# Reading a nanobody interface with a CARD domain-containing protein

The starting design is a nanobody modelled against a CARD domain-containing protein from Pseudocrenilabrinae, lying across a mostly helical surface and a neighbouring loop. All structures and binding effects here are computed, not measured.

Target sequence: FAGASVAKNHFVDERRSKLIQRVSNITPILDDLLQKDFIDEEVYADIRAHKTSQEKMRNLLSHIVKDGDTSKEAFYQVLRKHQKMLIENLIQNSTK

Starting nanobody: EVQLVESGGGLVQAGGSLRLSCVASGIILSSTVMAWYRQPPGNERDWVATIHLDYIAYADSVKGRFTVSRDNAKNTLYLQMNSLEPEDTATYYCWDTDNKIWGQGTLVTVSS

A model of the two together, with the target as the first chain:
């Protein structure tokens, strides 16, 4: 087993804290995820009930990560759609 | 007008290797976010890997065994698959995330 250049963790895992701190307008993201059936109405309502964007994002991430890698990738693409400039910035800061 | 054509699938024994190719026309691969997905028989498409600029990510089930690369001169995306297992049996698709275009797929069958 050669352990060196192992594939990086998914963007959603690698940038968790920055997503929590920097994504302030969560509602369009939640709407898109609901329409694509990545979250259901119960989860949607639960997340919207939190008072801060930070808590909304923490709870959304908890649901996404539990659902596995395909859900993480779907969420990443929804983030790219709604938060394009932030996501491009976070990718550039992680490259050499 | 944008087209993605996968090739390189086939029958392989467990432990073997295959390299898949996805040739693009109508777009420049380096300017878009590309991904590989796979659809096992009777199942939904599962994400395998994404490449965006220097960012590359893999699903946990393929990390260390699969490698994505891109040849910009040939406008071709590759998926090198090593240490194949019967669970890797699926139709593999390349996906242009920004233009929302699927290729036709290439079947990989891994026998024990």
């Amino acid at each position: 087993f050669a352990g060196a250049s192992v594939a990086k963790n998914h963007f959603v895992d690698e940038r968790r804290s920055k997503l929590i701190q920097r994504v302030s307008n969560i509602t369009p993201i939640l709407d898109d995820l609901l329409q694509k059936d990545f979250i259901d109405e119960e989860v949607y309502a639960d997340i919207r009930a939190h008072k801060t964007s930070q808590e909304k994002m923490r709870n959304l991430l908890s649901h996404i990560v539990k659902d596995g890698d395909t859900s993480k990738e779907a969420f990443y693409q929804v983030l790219r759609k709604h938060q394009k400039m932030l996501i491009e910035n976070l990718i550039q800061n992680s490259t050499k | 007008e944008v087209q993605l054509v996968e090739s390189g699938g086939g029958l392989v024994q467990a432990g073997g290797s295959l390299r898949l190719s996805c040739v693009a026309s109508g777009i420049i691969l380096s300017s878009t976010v590309m991904a590989w997905y796979r659809q096992p028989p009777g199942n939904e498409r599962d994400w395998v890997a994404t490449i965006h600029l220097d960012y590359i990510a893999y699903a946990d089930s393929v990390k260390g065994r699969f490698t994505v690369s891109r040849d910009n001169a040939k406008n071709t995306l590759y998926l090198q698959m090593n240490s194949l297992e019967p669970e890797d049996t699926a139709t593999y698709y390349c996906w242009d995330t920004d233009n929302k275009i699927w290729g036709q797929g290439t079947l990989v069958t891994v026998s024990s």

Numbering runs sequentially along each chain rather than by an antibody scheme. Target residues are always marked as such, and the rest are the nanobody's.

Framework residue W47 lies against target H10, D69, T70 and E73. In CDR2, T50 hydrogen-bonds to target E73, H52 to target Y76, and Y55 to the backbone of target F11. V33 in CDR1 rests on target R80. In CDR3, D98 forms a salt bridge with that arginine, and T97 meets target Q77.

Each variant adds one mutation to the current lead, which at first is the starting design.

## CDR1 and CDR2

Q: Is predicted binding to the target enhanced by V33S?

A: Yes, enhanced, and this variant becomes the current lead. Valine presses against target R80, whereas serine only grazes target Q77 and R80. H52 also loses its contacts with target Y76 and I91, and K63 leaves target A7. These losses do not explain the gain, though a small polar group may suit such polar surroundings.

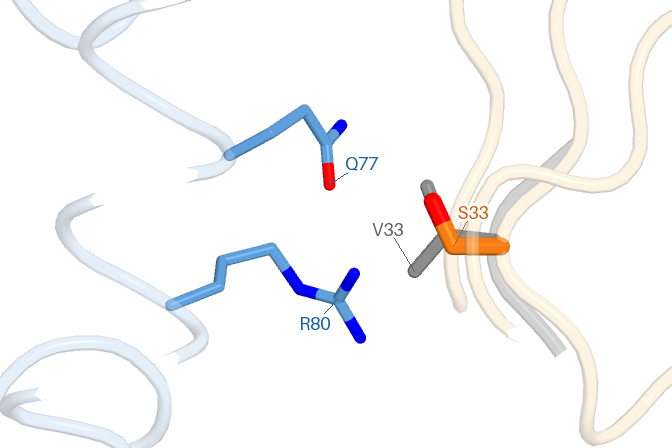
V33S beside target Q77 and R80, with the old side chain gray, the new one orange and target residues blue. Only one of the repeated predictions is pictured each time, with dashes for its possible hydrogen bonds; the text counts only contacts that most of the models share.

Q: Does I56M make this a better or a worse binder?

A: A worse one, by prediction. In CDR2, isoleucine brushes target A7 and methionine brushes target K8 instead, while L53 gains contact with target I91. The contacts offer no clear cause, and I56 stays.

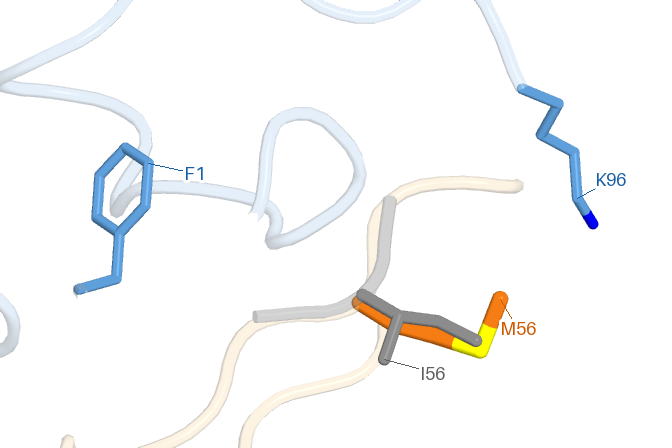
I56M, drawn with target F1 and K96.

Q: Where does S33T stand relative to the current lead?

A: Far behind in predicted binding. Serine sits lightly against target Q77 and R80, but with threonine the complex cannot be modelled reliably. Threonine keeps the hydroxyl and adds a methyl, branching as valine does. Both trail serine, which suggests that space is tight, although it does not explain why valine still permits a bound model.

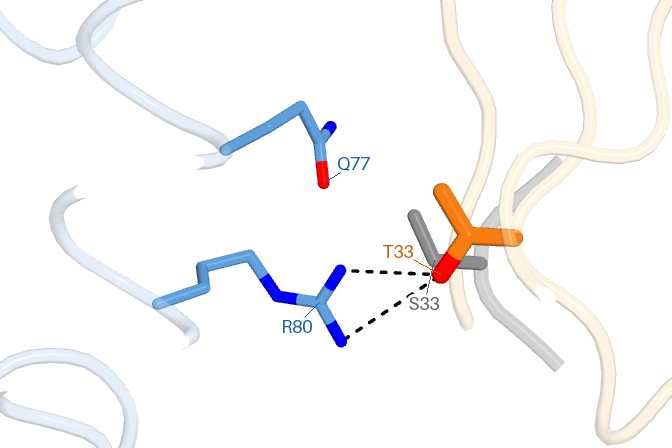
S33T near target Q77 and R80.

## CDR3 and the patch around target I91

Q: Does K100Q enhance predicted binding?

A: Yes, and it joins V33S in the current lead. Neither residue at this CDR3 position keeps in touch with the target. Elsewhere, S33 gains a hydrogen bond to target Y76 and contact with target R80, and H52 returns to target I91. The effect appears indirect: removing a positive charge may ease the approach to target R80 or let the loop settle differently.

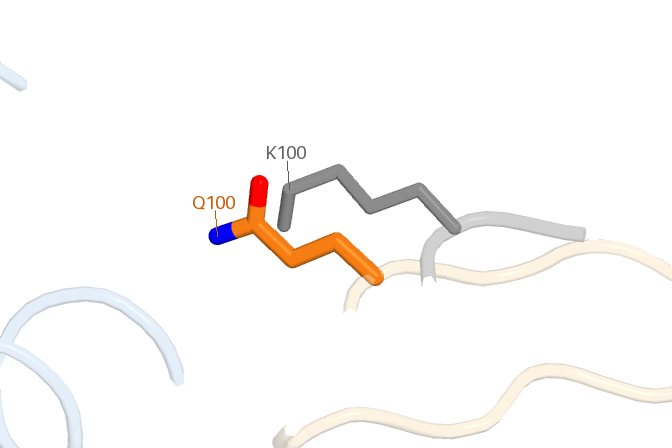
K100Q, with no target residue near enough to draw.

Q: Is the binder better or worse with H52F?

A: Better in the prediction, so F52 is carried forward. Histidine touches target R80, E88 and I91 and hydrogen-bonds to target E88. Phenylalanine keeps contact with target E88 and I91 but gives up the bond and the arginine. Y55 now reaches target I91 too, while D98 comes near the similarly charged target E88. Nonpolar packing around the isoleucine seems to be worth more than the lost bond.

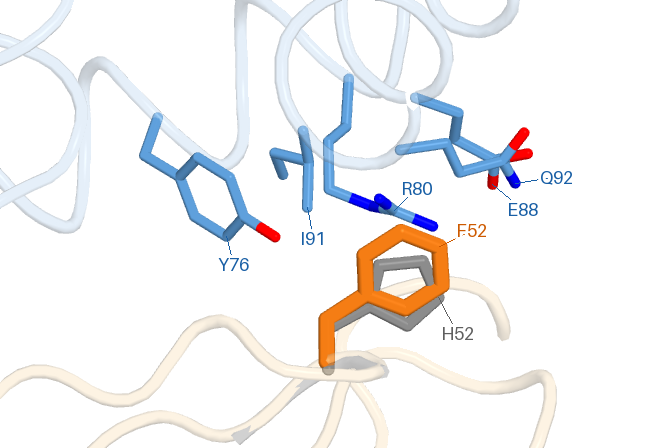
H52F among target Y76, R80, E88, I91 and Q92.

Q: How does T97P compare with the current lead?

A: It falls behind in predicted binding. Both threonine and proline touch target Q77, but S33 loses its hold on target Y76 and R80, and framework residue Y37 loses a hydrogen bond to target Q77. Proline restricts the backbone and lacks an amide hydrogen, so it may reshape CDR3 and disturb nearby contacts.

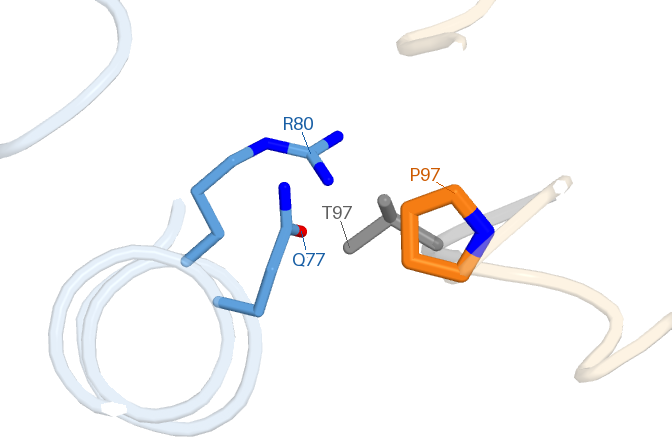
T97P beside target Q77 and R80.

## Facing target E73, Y76 and F11

Q: Is predicted binding enhanced by A35L?

A: No, it is greatly diminished. Alanine, in CDR1, only just reaches target E73, and leucine yields no dependable bound structure. There is probably too little room for a bulky hydrophobic group beside that carboxylate.

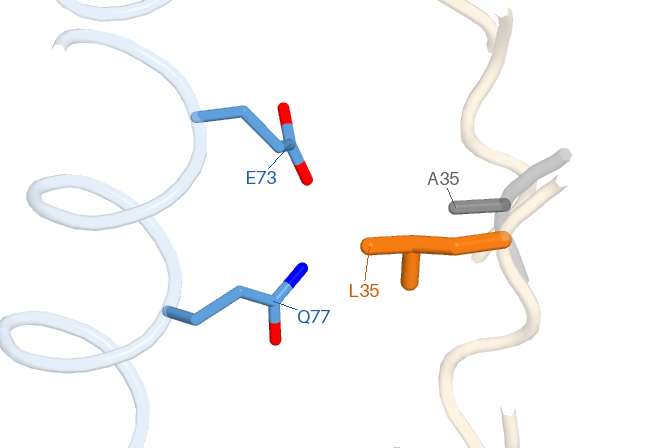
A35L near target E73 and Q77.

Q: Does T50P give a better or a worse binder?

A: A much worse one, as computed. Threonine hydrogen-bonds to target E73, and with proline the model finds no trustworthy placement. Proline cannot donate that bond and may also distort the strand leading into the CDR2 loop. This variant cannot separate the two effects.

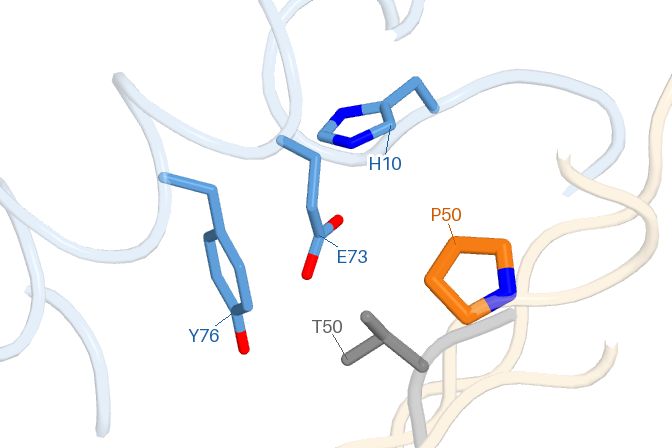
T50P with target H10, E73 and Y76.

Q: Where does Y55F stand against the current lead?

A: Far behind, the model predicts. Tyrosine lies against target F11, Y76 and I91 and hydrogen-bonds to the backbone of target F11. Phenylalanine still touches target F11 and I91 but loses the bond and target Y76. T50 picks up contact with target Y76, while W95 in CDR3 loses a hydrogen bond to target Q77. Since only a hydroxyl is removed, that group likely anchors the ring to the target's backbone.

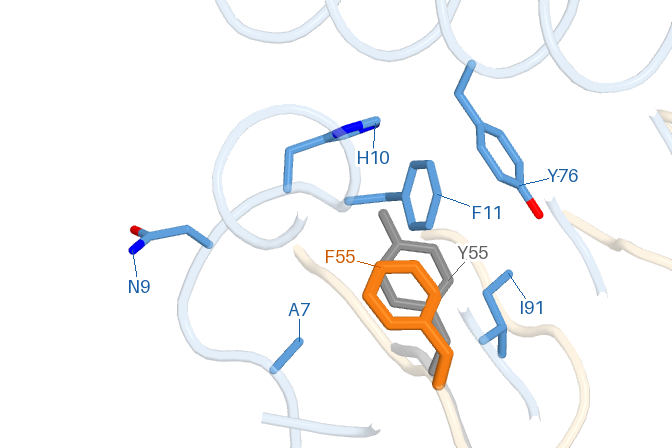
Y55F among target A7, N9, H10, F11, Y76 and I91.

## Around target E88, R80 and I91

Q: Does F52G enhance predicted binding?

A: No, it sharply diminishes it. Phenylalanine covers target E88 and I91, whereas glycine makes no lasting contact. S33 also lets go of target Y76 and R80, and Y37 loses its bond to target Q77. With phenylalanine ahead of histidine and glycine far behind phenylalanine, the site appears to want filling, preferably by a nonpolar ring.

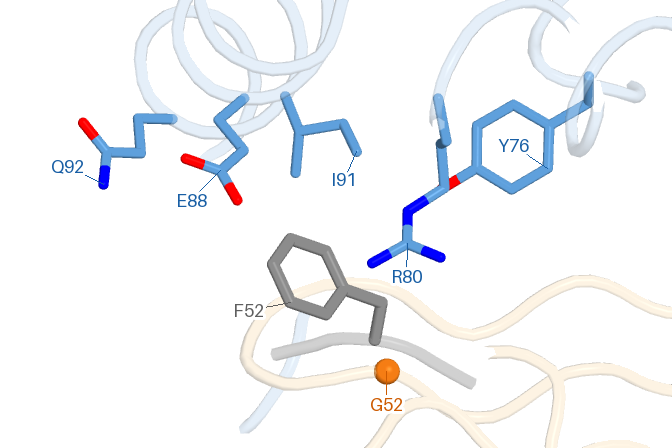
F52G with target Y76, R80, E88, I91 and Q92.

Q: Is the binder better or worse with D98K?

A: It is predicted to be far worse. Aspartate pairs with target R80, despite lying near the negative target E88, and the lysine variant has no credible bound arrangement. Reversing the charge probably turns attraction to the arginine into repulsion, outweighing any relief near the glutamate.

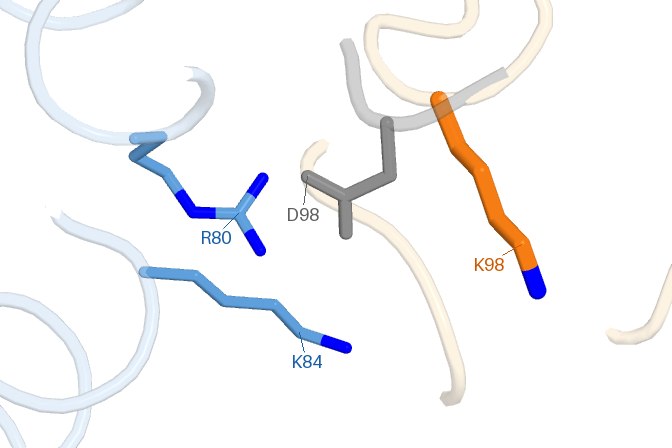
D98K near target R80 and K84.

Q: Where does Y55L stand relative to the current lead?

A: Far behind in predicted binding. Tyrosine supplies a bond to the target F11 backbone and contact with target F11, Y76 and I91, while with leucine no reliable complex emerges. Leucine lacks both hydroxyl and ring. Together with Y55F, this suggests that hydrophobicity alone is not enough here.

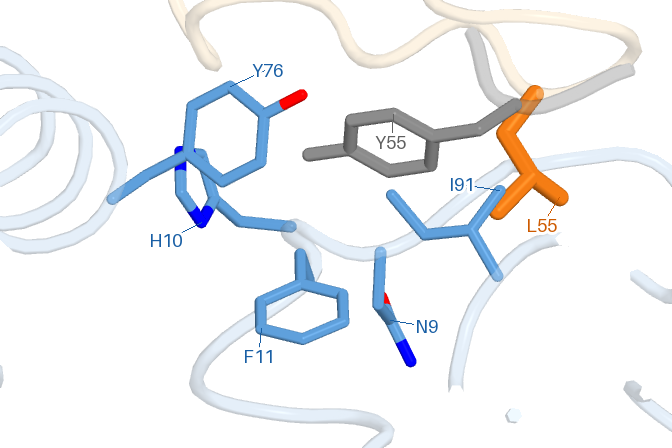
Y55L, laid onto the earlier design's pose, with target N9, H10, F11, Y76 and I91.

## Neighbouring positions in CDR1 and CDR2

Q: Is predicted binding enhanced by M34I?

A: No, it is essentially unaltered, and M34 stays. Neither side chain at this CDR1 position consistently reaches the target, although W95 loses some packing against target Q77. The position probably faces the nanobody's core, where either hydrophobic residue can serve.

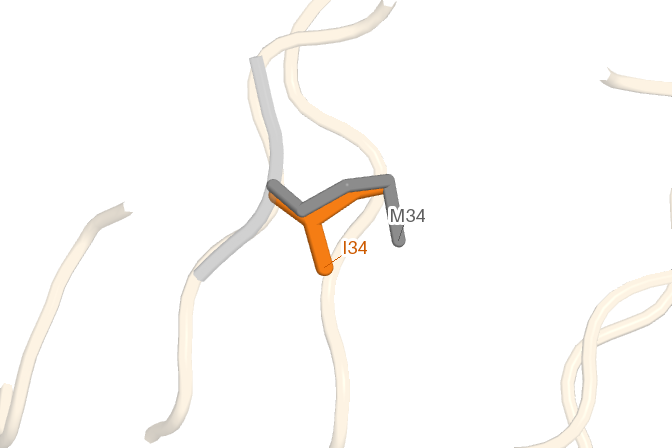
M34I, with no target residue close enough to show.

Q: Does L53I make a better or a worse binder?

A: Neither; predicted binding stays comparable, and L53 is retained. Both isomers rest against target Q92 from CDR2, so this contact seems indifferent to where the side chain branches.

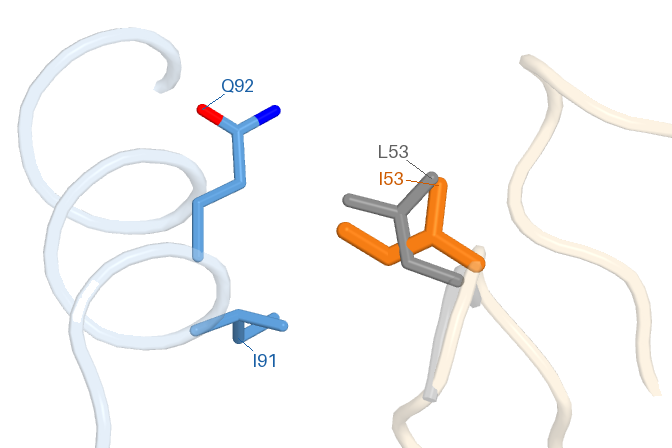
L53I beside target I91 and Q92.

## The polar surface around target Q77

Q: How does S33E stand against the current lead?

A: Far behind, by prediction. Serine hydrogen-bonds to target Y76 and touches target R80. Glutamate forms a salt bridge with target R80, but it keeps only packing with target Y76 and brings its charge near target E73. W47 loses a hydrogen bond to target E73, and W95 loses its bond and packing with target Q77. Repulsion and bulk likely outweigh the new bridge, in keeping with the smallest residue tried here faring best.

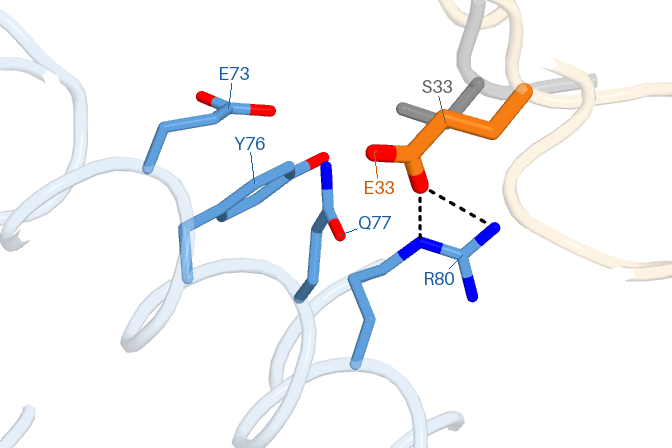
S33E among target E73, Y76, Q77 and R80.

Q: Does T97D enhance predicted binding?

A: No, it diminishes it. Aspartate keeps threonine's contact with target Q77 and adds a salt bridge to target R80, while D54 gains contact with target T95. However, S33 loses target Y76 and R80, and W95 loses its bond to target Q77. Proline here disrupts the same S33 contacts, so threonine may help keep this network in place.

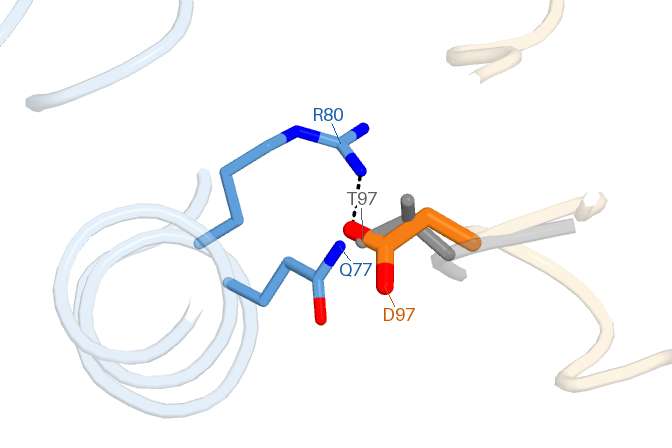
T97D beside target Q77 and R80.

## What this target wants

The best design combines V33S, K100Q and H52F. Its predicted binding is far better than the starting design's, and its interface is modelled with confidence.

Final nanobody: EVQLVESGGGLVQAGGSLRLSCVASGIILSSTSMAWYRQPPGNERDWVATIFLDYIAYADSVKGRFTVSRDNAKNTLYLQMNSLEPEDTATYYCWDTDNQIWGQGTLVTVSS

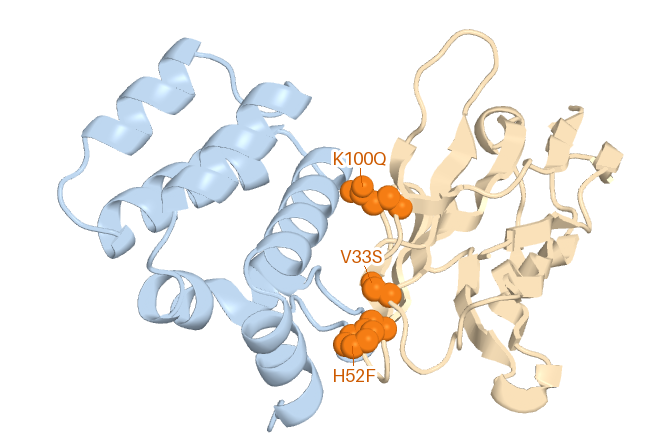
The whole final complex, with the target pale blue, the nanobody pale orange and side chains that differ from the start as orange spheres.

The predictions favor a nonpolar ring at 52 against target I91, and a tyrosine at 55 whose hydroxyl reaches the target F11 backbone. Facing the polar helical surface, they favor small residues: serine at 33 bonding to target Y76, alanine at 35, and threonine at 50 bonding to target E73. CDR3 does best with threonine at 97, aspartate at 98 paired with target R80, and glutamine rather than lysine at 100.

W47 spans target H10, D69, T70 and E73, while Y37 and W95 bond to target Q77, though none of the three is tested by mutation. Positions 34 and 53 tolerate isoleucine, and 56 prefers it to methionine.

The predictions argue against added bulk at 33 or 35, proline at 50 or 97, lysine at 98, and removing the ring at 52 or the hydroxyl at 55. They also disfavor extra acids at 33 or 97, where a new salt bridge to target R80 comes with the loss of surrounding hydrogen bonds.